Researcher: The mitochondrial import translocase subunit TIM8 of Cryptococcus neoformans presents a long hydrophobic surface bordered by charges. A binder has to cover the oily side chains while accommodating their polar neighbours.

The target sequence is: MSAPTSIPALDEASKKELESFLEQEQAKAKLQASIHELTNTCWNTCITGGISSKFSKSEAQCLENCVDRFLDSSLYIVRQIEAQKQQI

The starting 84-residue minibinder is: MTKEELLEKRKAELKKEMEELKEEFEKAGLDFLADALEIFKDDLFDFIERVVDPYDLDEEEFERLKKVADKFLEFWKEIFEELE

Modeller: All structures and outcomes here are computed, not measured, and real binding may differ.

Researcher: Take R64Y with F75V, in binder helix 3. Arg64 hydrogen-bonds to the backbone of target Phe55, while Phe75 lies against target Ile35, Leu38, Val67, Leu71 and Ser74.

Modeller: The predicted effect is negative. Tyr64 keeps the packing without the hydrogen bond, and Val75 no longer reaches target Ile35, Leu38 or Ser74. Either loss could matter.

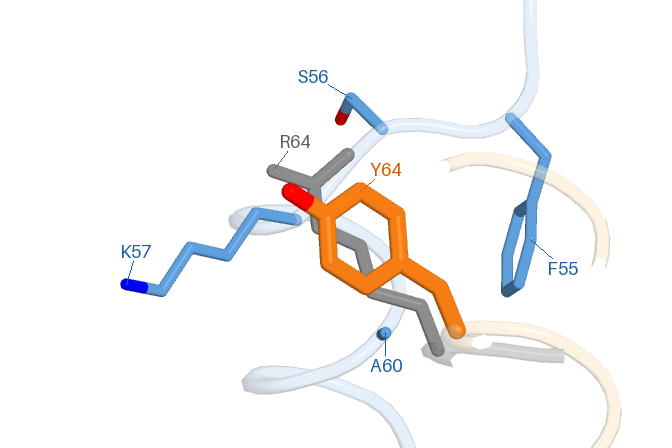
R64Y beside target Phe55, Ser56, Lys57 and Ala60, with the old side chain gray, the new orange and target residues blue. Only one of the repeated predictions is pictured each time, with dashes for its possible hydrogen bonds; the text follows the consensus of the predictions, so the two can differ.

Researcher: What about D35E, P54F and E78F? Binder Asp35 and Pro54, in helix 2, have no steady contacts; Glu78 touches target Leu71.

Modeller: Predicted binding is about unchanged. Phe54 reaches target Trp43, Ile47 and Gly49, but binder Phe32 and Phe47 lose some contacts, perhaps offsetting that.

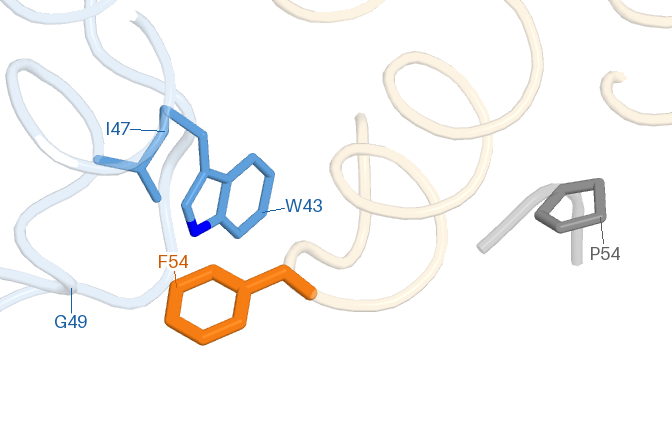
P54F near target Trp43, Ile47 and Gly49, with the old binder overlaid on the new pose.

Researcher: And V51F with I79L? Val51 rests on target Ile47 and Phe55, Ile79 on target Ser74 and Val78.

Modeller: This pair is predicted to weaken binding. Phe51 adds target Glu59, but Leu79 loses target Val78, and binder Phe47 leaves target Leu63. The altered shapes may disturb nearby packing.

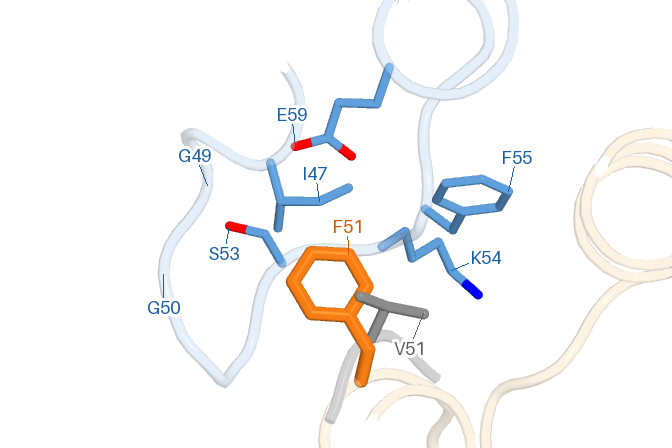
V51F among target Ile47, Phe55 and Glu59.

Researcher: Consider F47I, D58K and R64L. Phe47 contacts target Trp43, Ile47, Phe55 and Leu63, loop residue Asp58 grazes target Lys54, and Arg64 bonds to the target's Phe55 loop.

Modeller: The predicted effect is strongly negative. No reliable arrangement emerges, so the new contacts are unknown. Removing an aromatic ring and a hydrogen bond together may cost too much.

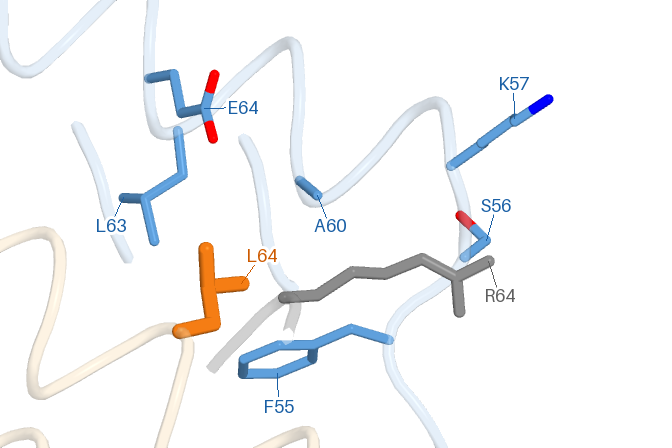
R64L with target Phe55, Ser56, Lys57 and Ala60.

Researcher: How do F32L and F75V fare? Phe32 meets target Lys28, Leu31 and Gln32; Phe75 spans target Ile35 to Leu71.

Modeller: They are predicted to destabilize the complex greatly. Leu32 loses target Gln32, including a backbone hydrogen bond, and Val75 touches only target Phe70 and Leu71. Shrinking both side chains plausibly leaves hydrophobic surface poorly covered.

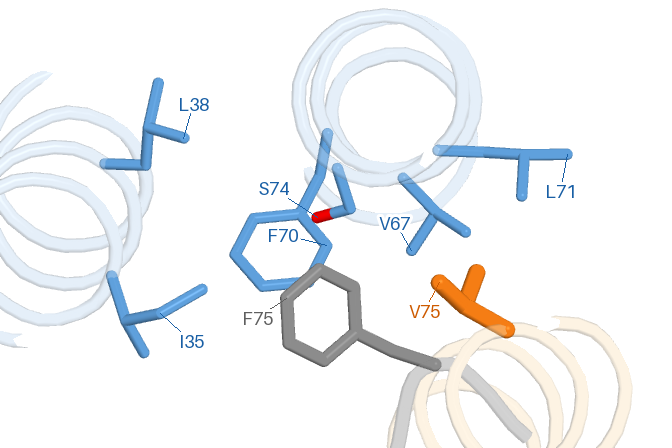
F75V amid target Ile35, Leu38, Val67, Phe70 and Leu71.

Researcher: Next are D42Y, R64Y and K67E. Binder Asp42 has no steady partner, Arg64 bonds to target Phe55, and Lys67 forms a salt bridge with target Glu64.

Modeller: The predicted effect is neutral. Tyr64 lacks the hydrogen bond and Glu67 faces a like charge, so neither original interaction appears essential.

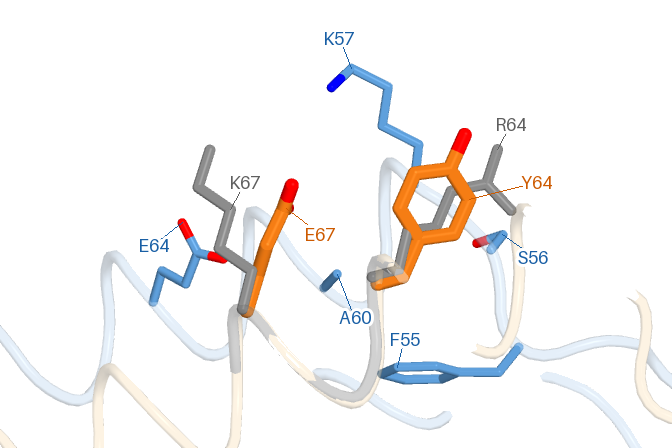
R64Y and K67E near target Phe55, Lys57 and Glu64.

Researcher: What of V51I, P54F and E78F? Val51 touches target Ile47 and Phe55, Pro54 nothing steadily, and Glu78 target Leu71.

Modeller: This variant is predicted to strengthen binding and replaces the starting design as the baseline. Ile51 and Phe54 both reach target Trp43, while Phe78 stays on target Leu71. Both phenylalanines were in the neutral variant with D35E, which suggests that isoleucine's modest extra bulk helps in their company.

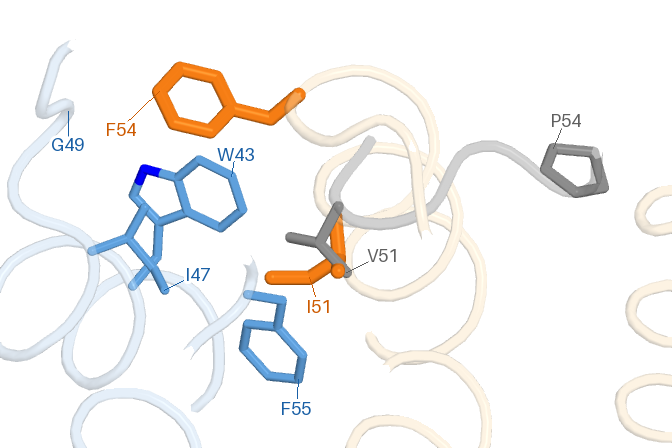
V51I and P54F beside target Trp43, Ile47, Gly49 and Phe55.

Researcher: Now L44S, R64I and K71R. Leu44 brushes target Thr39, Arg64 bonds to target Phe55, and Lys71 pairs with target Asp68.

Modeller: They are predicted to weaken binding sharply. The binder has no dependable placement, so contacts cannot explain why.

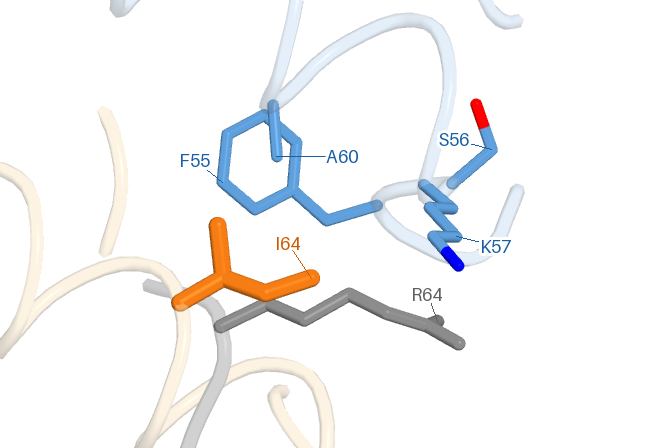
R64I with target Phe55, Ser56, Lys57 and Ala60.

Researcher: And F72W with L83R? Phe72 sits against target Leu38, Thr39 and Val67, Leu83 against target Val78 and Glu82.

Modeller: Predicted stability stays level. Trp72 hydrogen-bonds to the backbone of target Leu63, while Arg83 makes only glancing contacts. Gain and loss may cancel.

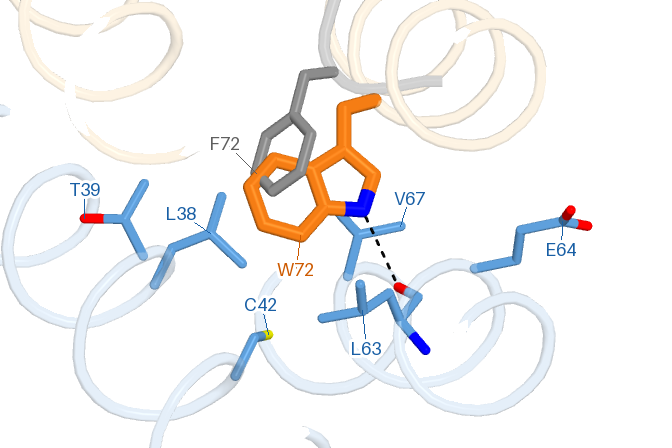
F72W among target Thr39, Cys42, Leu63 and Val67.

Researcher: Take R50L, L65F and K71N. Arg50 lies on target Trp43, Leu65 skims target Phe55, and Lys71 bridges to target Asp68.

Modeller: A large negative effect is predicted. With the binder's position uncertain, no single substitution can be blamed.

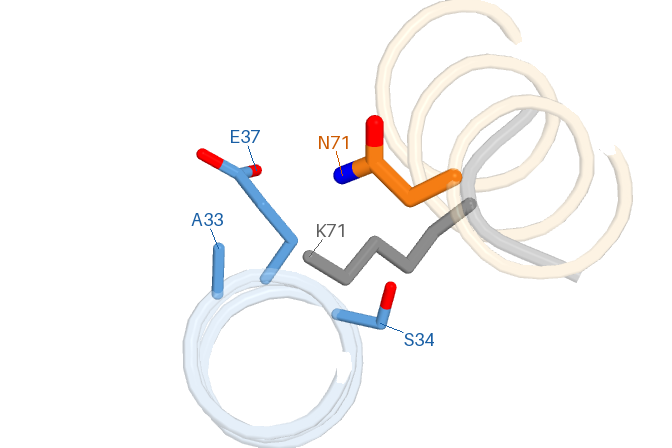
K71N with target Ala33, Ser34 and Glu37, the old binder overlaid on the new pose.

Researcher: What about D43E with F75I? Asp43 lightly touches target His36 and Thr39; Phe75 contacts target Ile35, Val67, Phe70, Leu71 and Ser74.

Modeller: Together they are predicted to destabilize the complex severely. Glu43 hydrogen-bonds to target Gln32 and His36, but binder Phe32 loses its bond to that glutamine, and Ile75 loses target Ile35 and Ser74. The new bonds may pull helix 2 out of place.

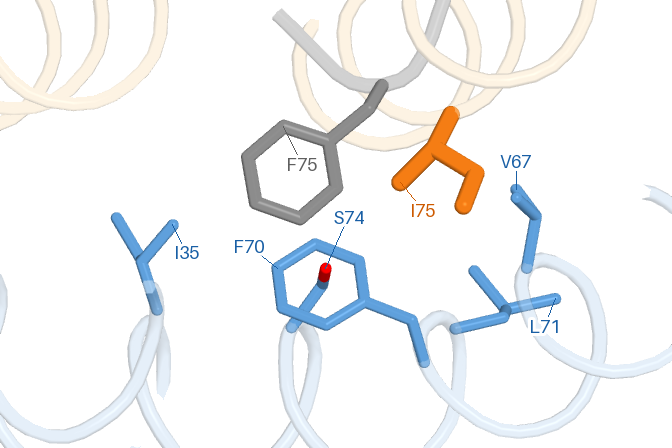
F75I beside target Ile35, Val67, Phe70, Leu71 and Ser74.

Researcher: And E61G with F75I? Glu61 touches target Lys54 and bonds to the backbone of target Phe55; Phe75 starts as before.

Modeller: The predicted effect is slightly positive, and both enter the baseline. Ile75 keeps target Val67, Phe70 and Leu71. Gly61 hardly contacts anything, but binder Asp56 gains a backbone hydrogen bond with target Ser53, and binder Tyr55 meets target Glu59. Glycine may let that binder loop settle. Isoleucine is tolerated here, which casts suspicion on D43E in the preceding variant.

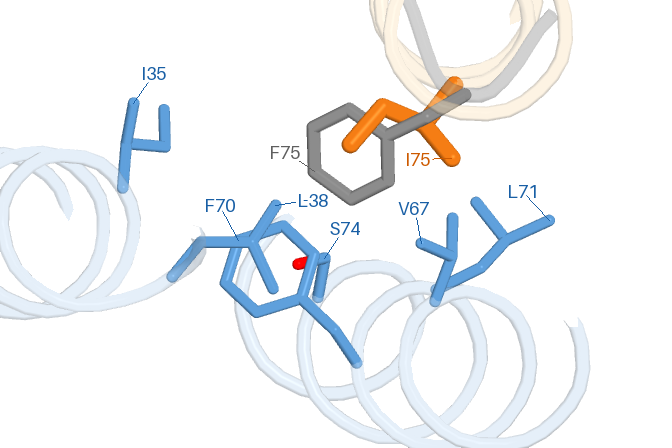
F75I amid target Ile35, Leu38, Val67, Phe70 and Leu71.

Researcher: Consider E23K and K71A. Glu23, in binder helix 1, has no steady contact; Lys71 lies along target Glu64 and Val67 and pairs with target Asp68.

Modeller: Little changes in predicted binding. Ala71 cannot form the salt bridge, which therefore looks dispensable.

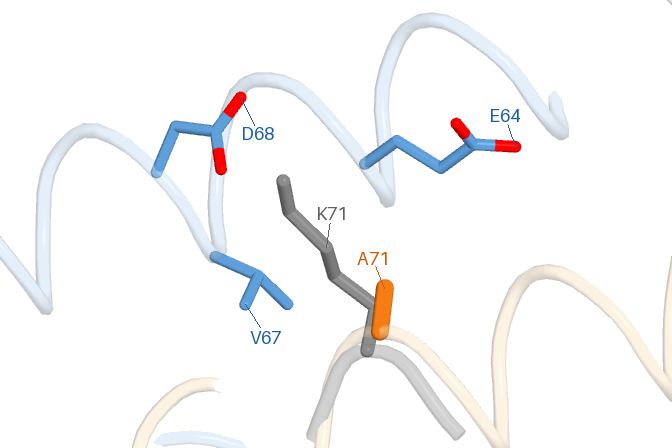
K71A near target Glu64, Val67 and Asp68.

Researcher: How about V68L and F78E? Val68 touches target Ala60 and Leu63, and Phe78 target Leu71.

Modeller: The predicted effect is again neutral. Leu68 trades target Ala60 for Glu64. Glu78 still reaches target Leu71, so a ring seems optional there.

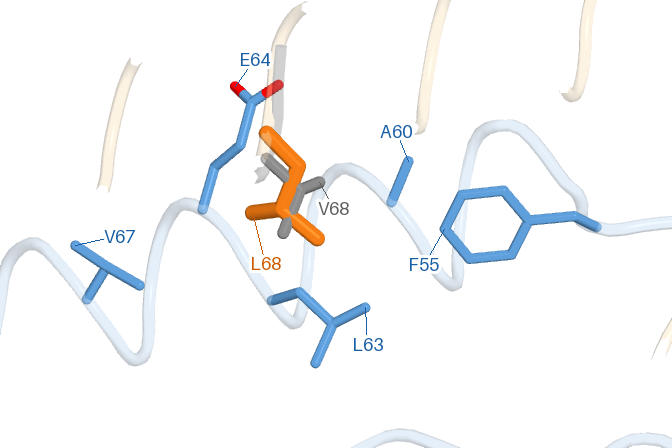
V68L among target Ala60, Leu63 and Glu64.

Researcher: And A12E, W76F and F80K? Trp76 rests on target Ile35; binder Ala12 and Phe80 have no steady target contacts.

Modeller: These are predicted to stabilize the complex and join the baseline. Phe76 keeps target Ile35, while Glu12 and Lys80 stay off the interface. Binder Phe40, Ile75 and Ile79 gain target Thr39, Leu38 and Leu31, respectively. The smaller ring may allow closer packing, though its contribution is not isolated.

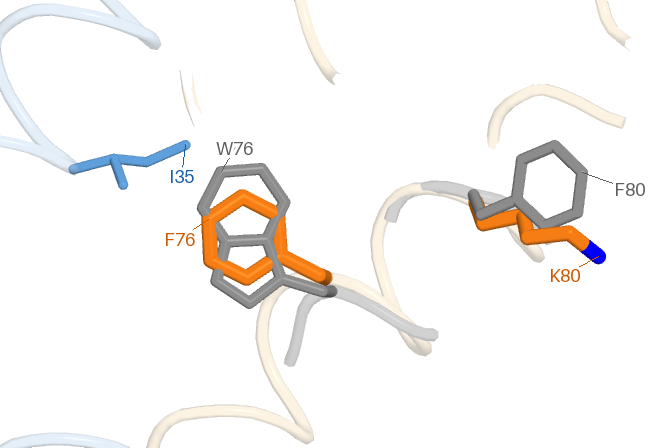
W76F and F80K with target Ile35.

Researcher: Which design comes out best overall?

Modeller: That last baseline, predicted to bind far more strongly than the start. It carries A12E, V51I, P54F, E61G, F75I, W76F, E78F and F80K.

Its sequence is: MTKEELLEKRKEELKKEMEELKEEFEKAGLDFLADALEIFKDDLFDFIERIVDFYDLDEEGFERLKKVADKFLEIFKFIKEELE

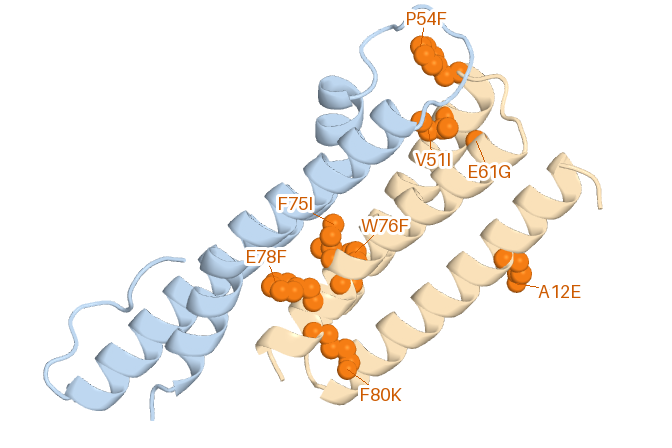
The final complex, with the target pale blue, the binder pale orange and substituted side chains as orange spheres.

Researcher: So what does this target want from a binder?

Modeller: The predictions favor two helices bearing well-fitted hydrophobic side chains. Binder Phe47, Ile51 and Phe54 gather around target Trp43. Binder Phe40, Phe72, Ile75 and Phe76 cover the patch including target Ile35, Leu38 and Val67, with binder Phe32, Ile79 and Leu83 extending the coverage. At the edge, binder Asp56 and Arg64 hydrogen-bond to the target loop from Ser53 to Phe55, whereas salt bridges from binder positions 67 and 71 seem optional.

The predictions disfavor variants that shrink binder Phe32 or Phe47, or that put valine at 75, phenylalanine at 51, glutamate at 43 or a branched aliphatic residue at 64. Each of those came with other substitutions, so these cautions remain inferences.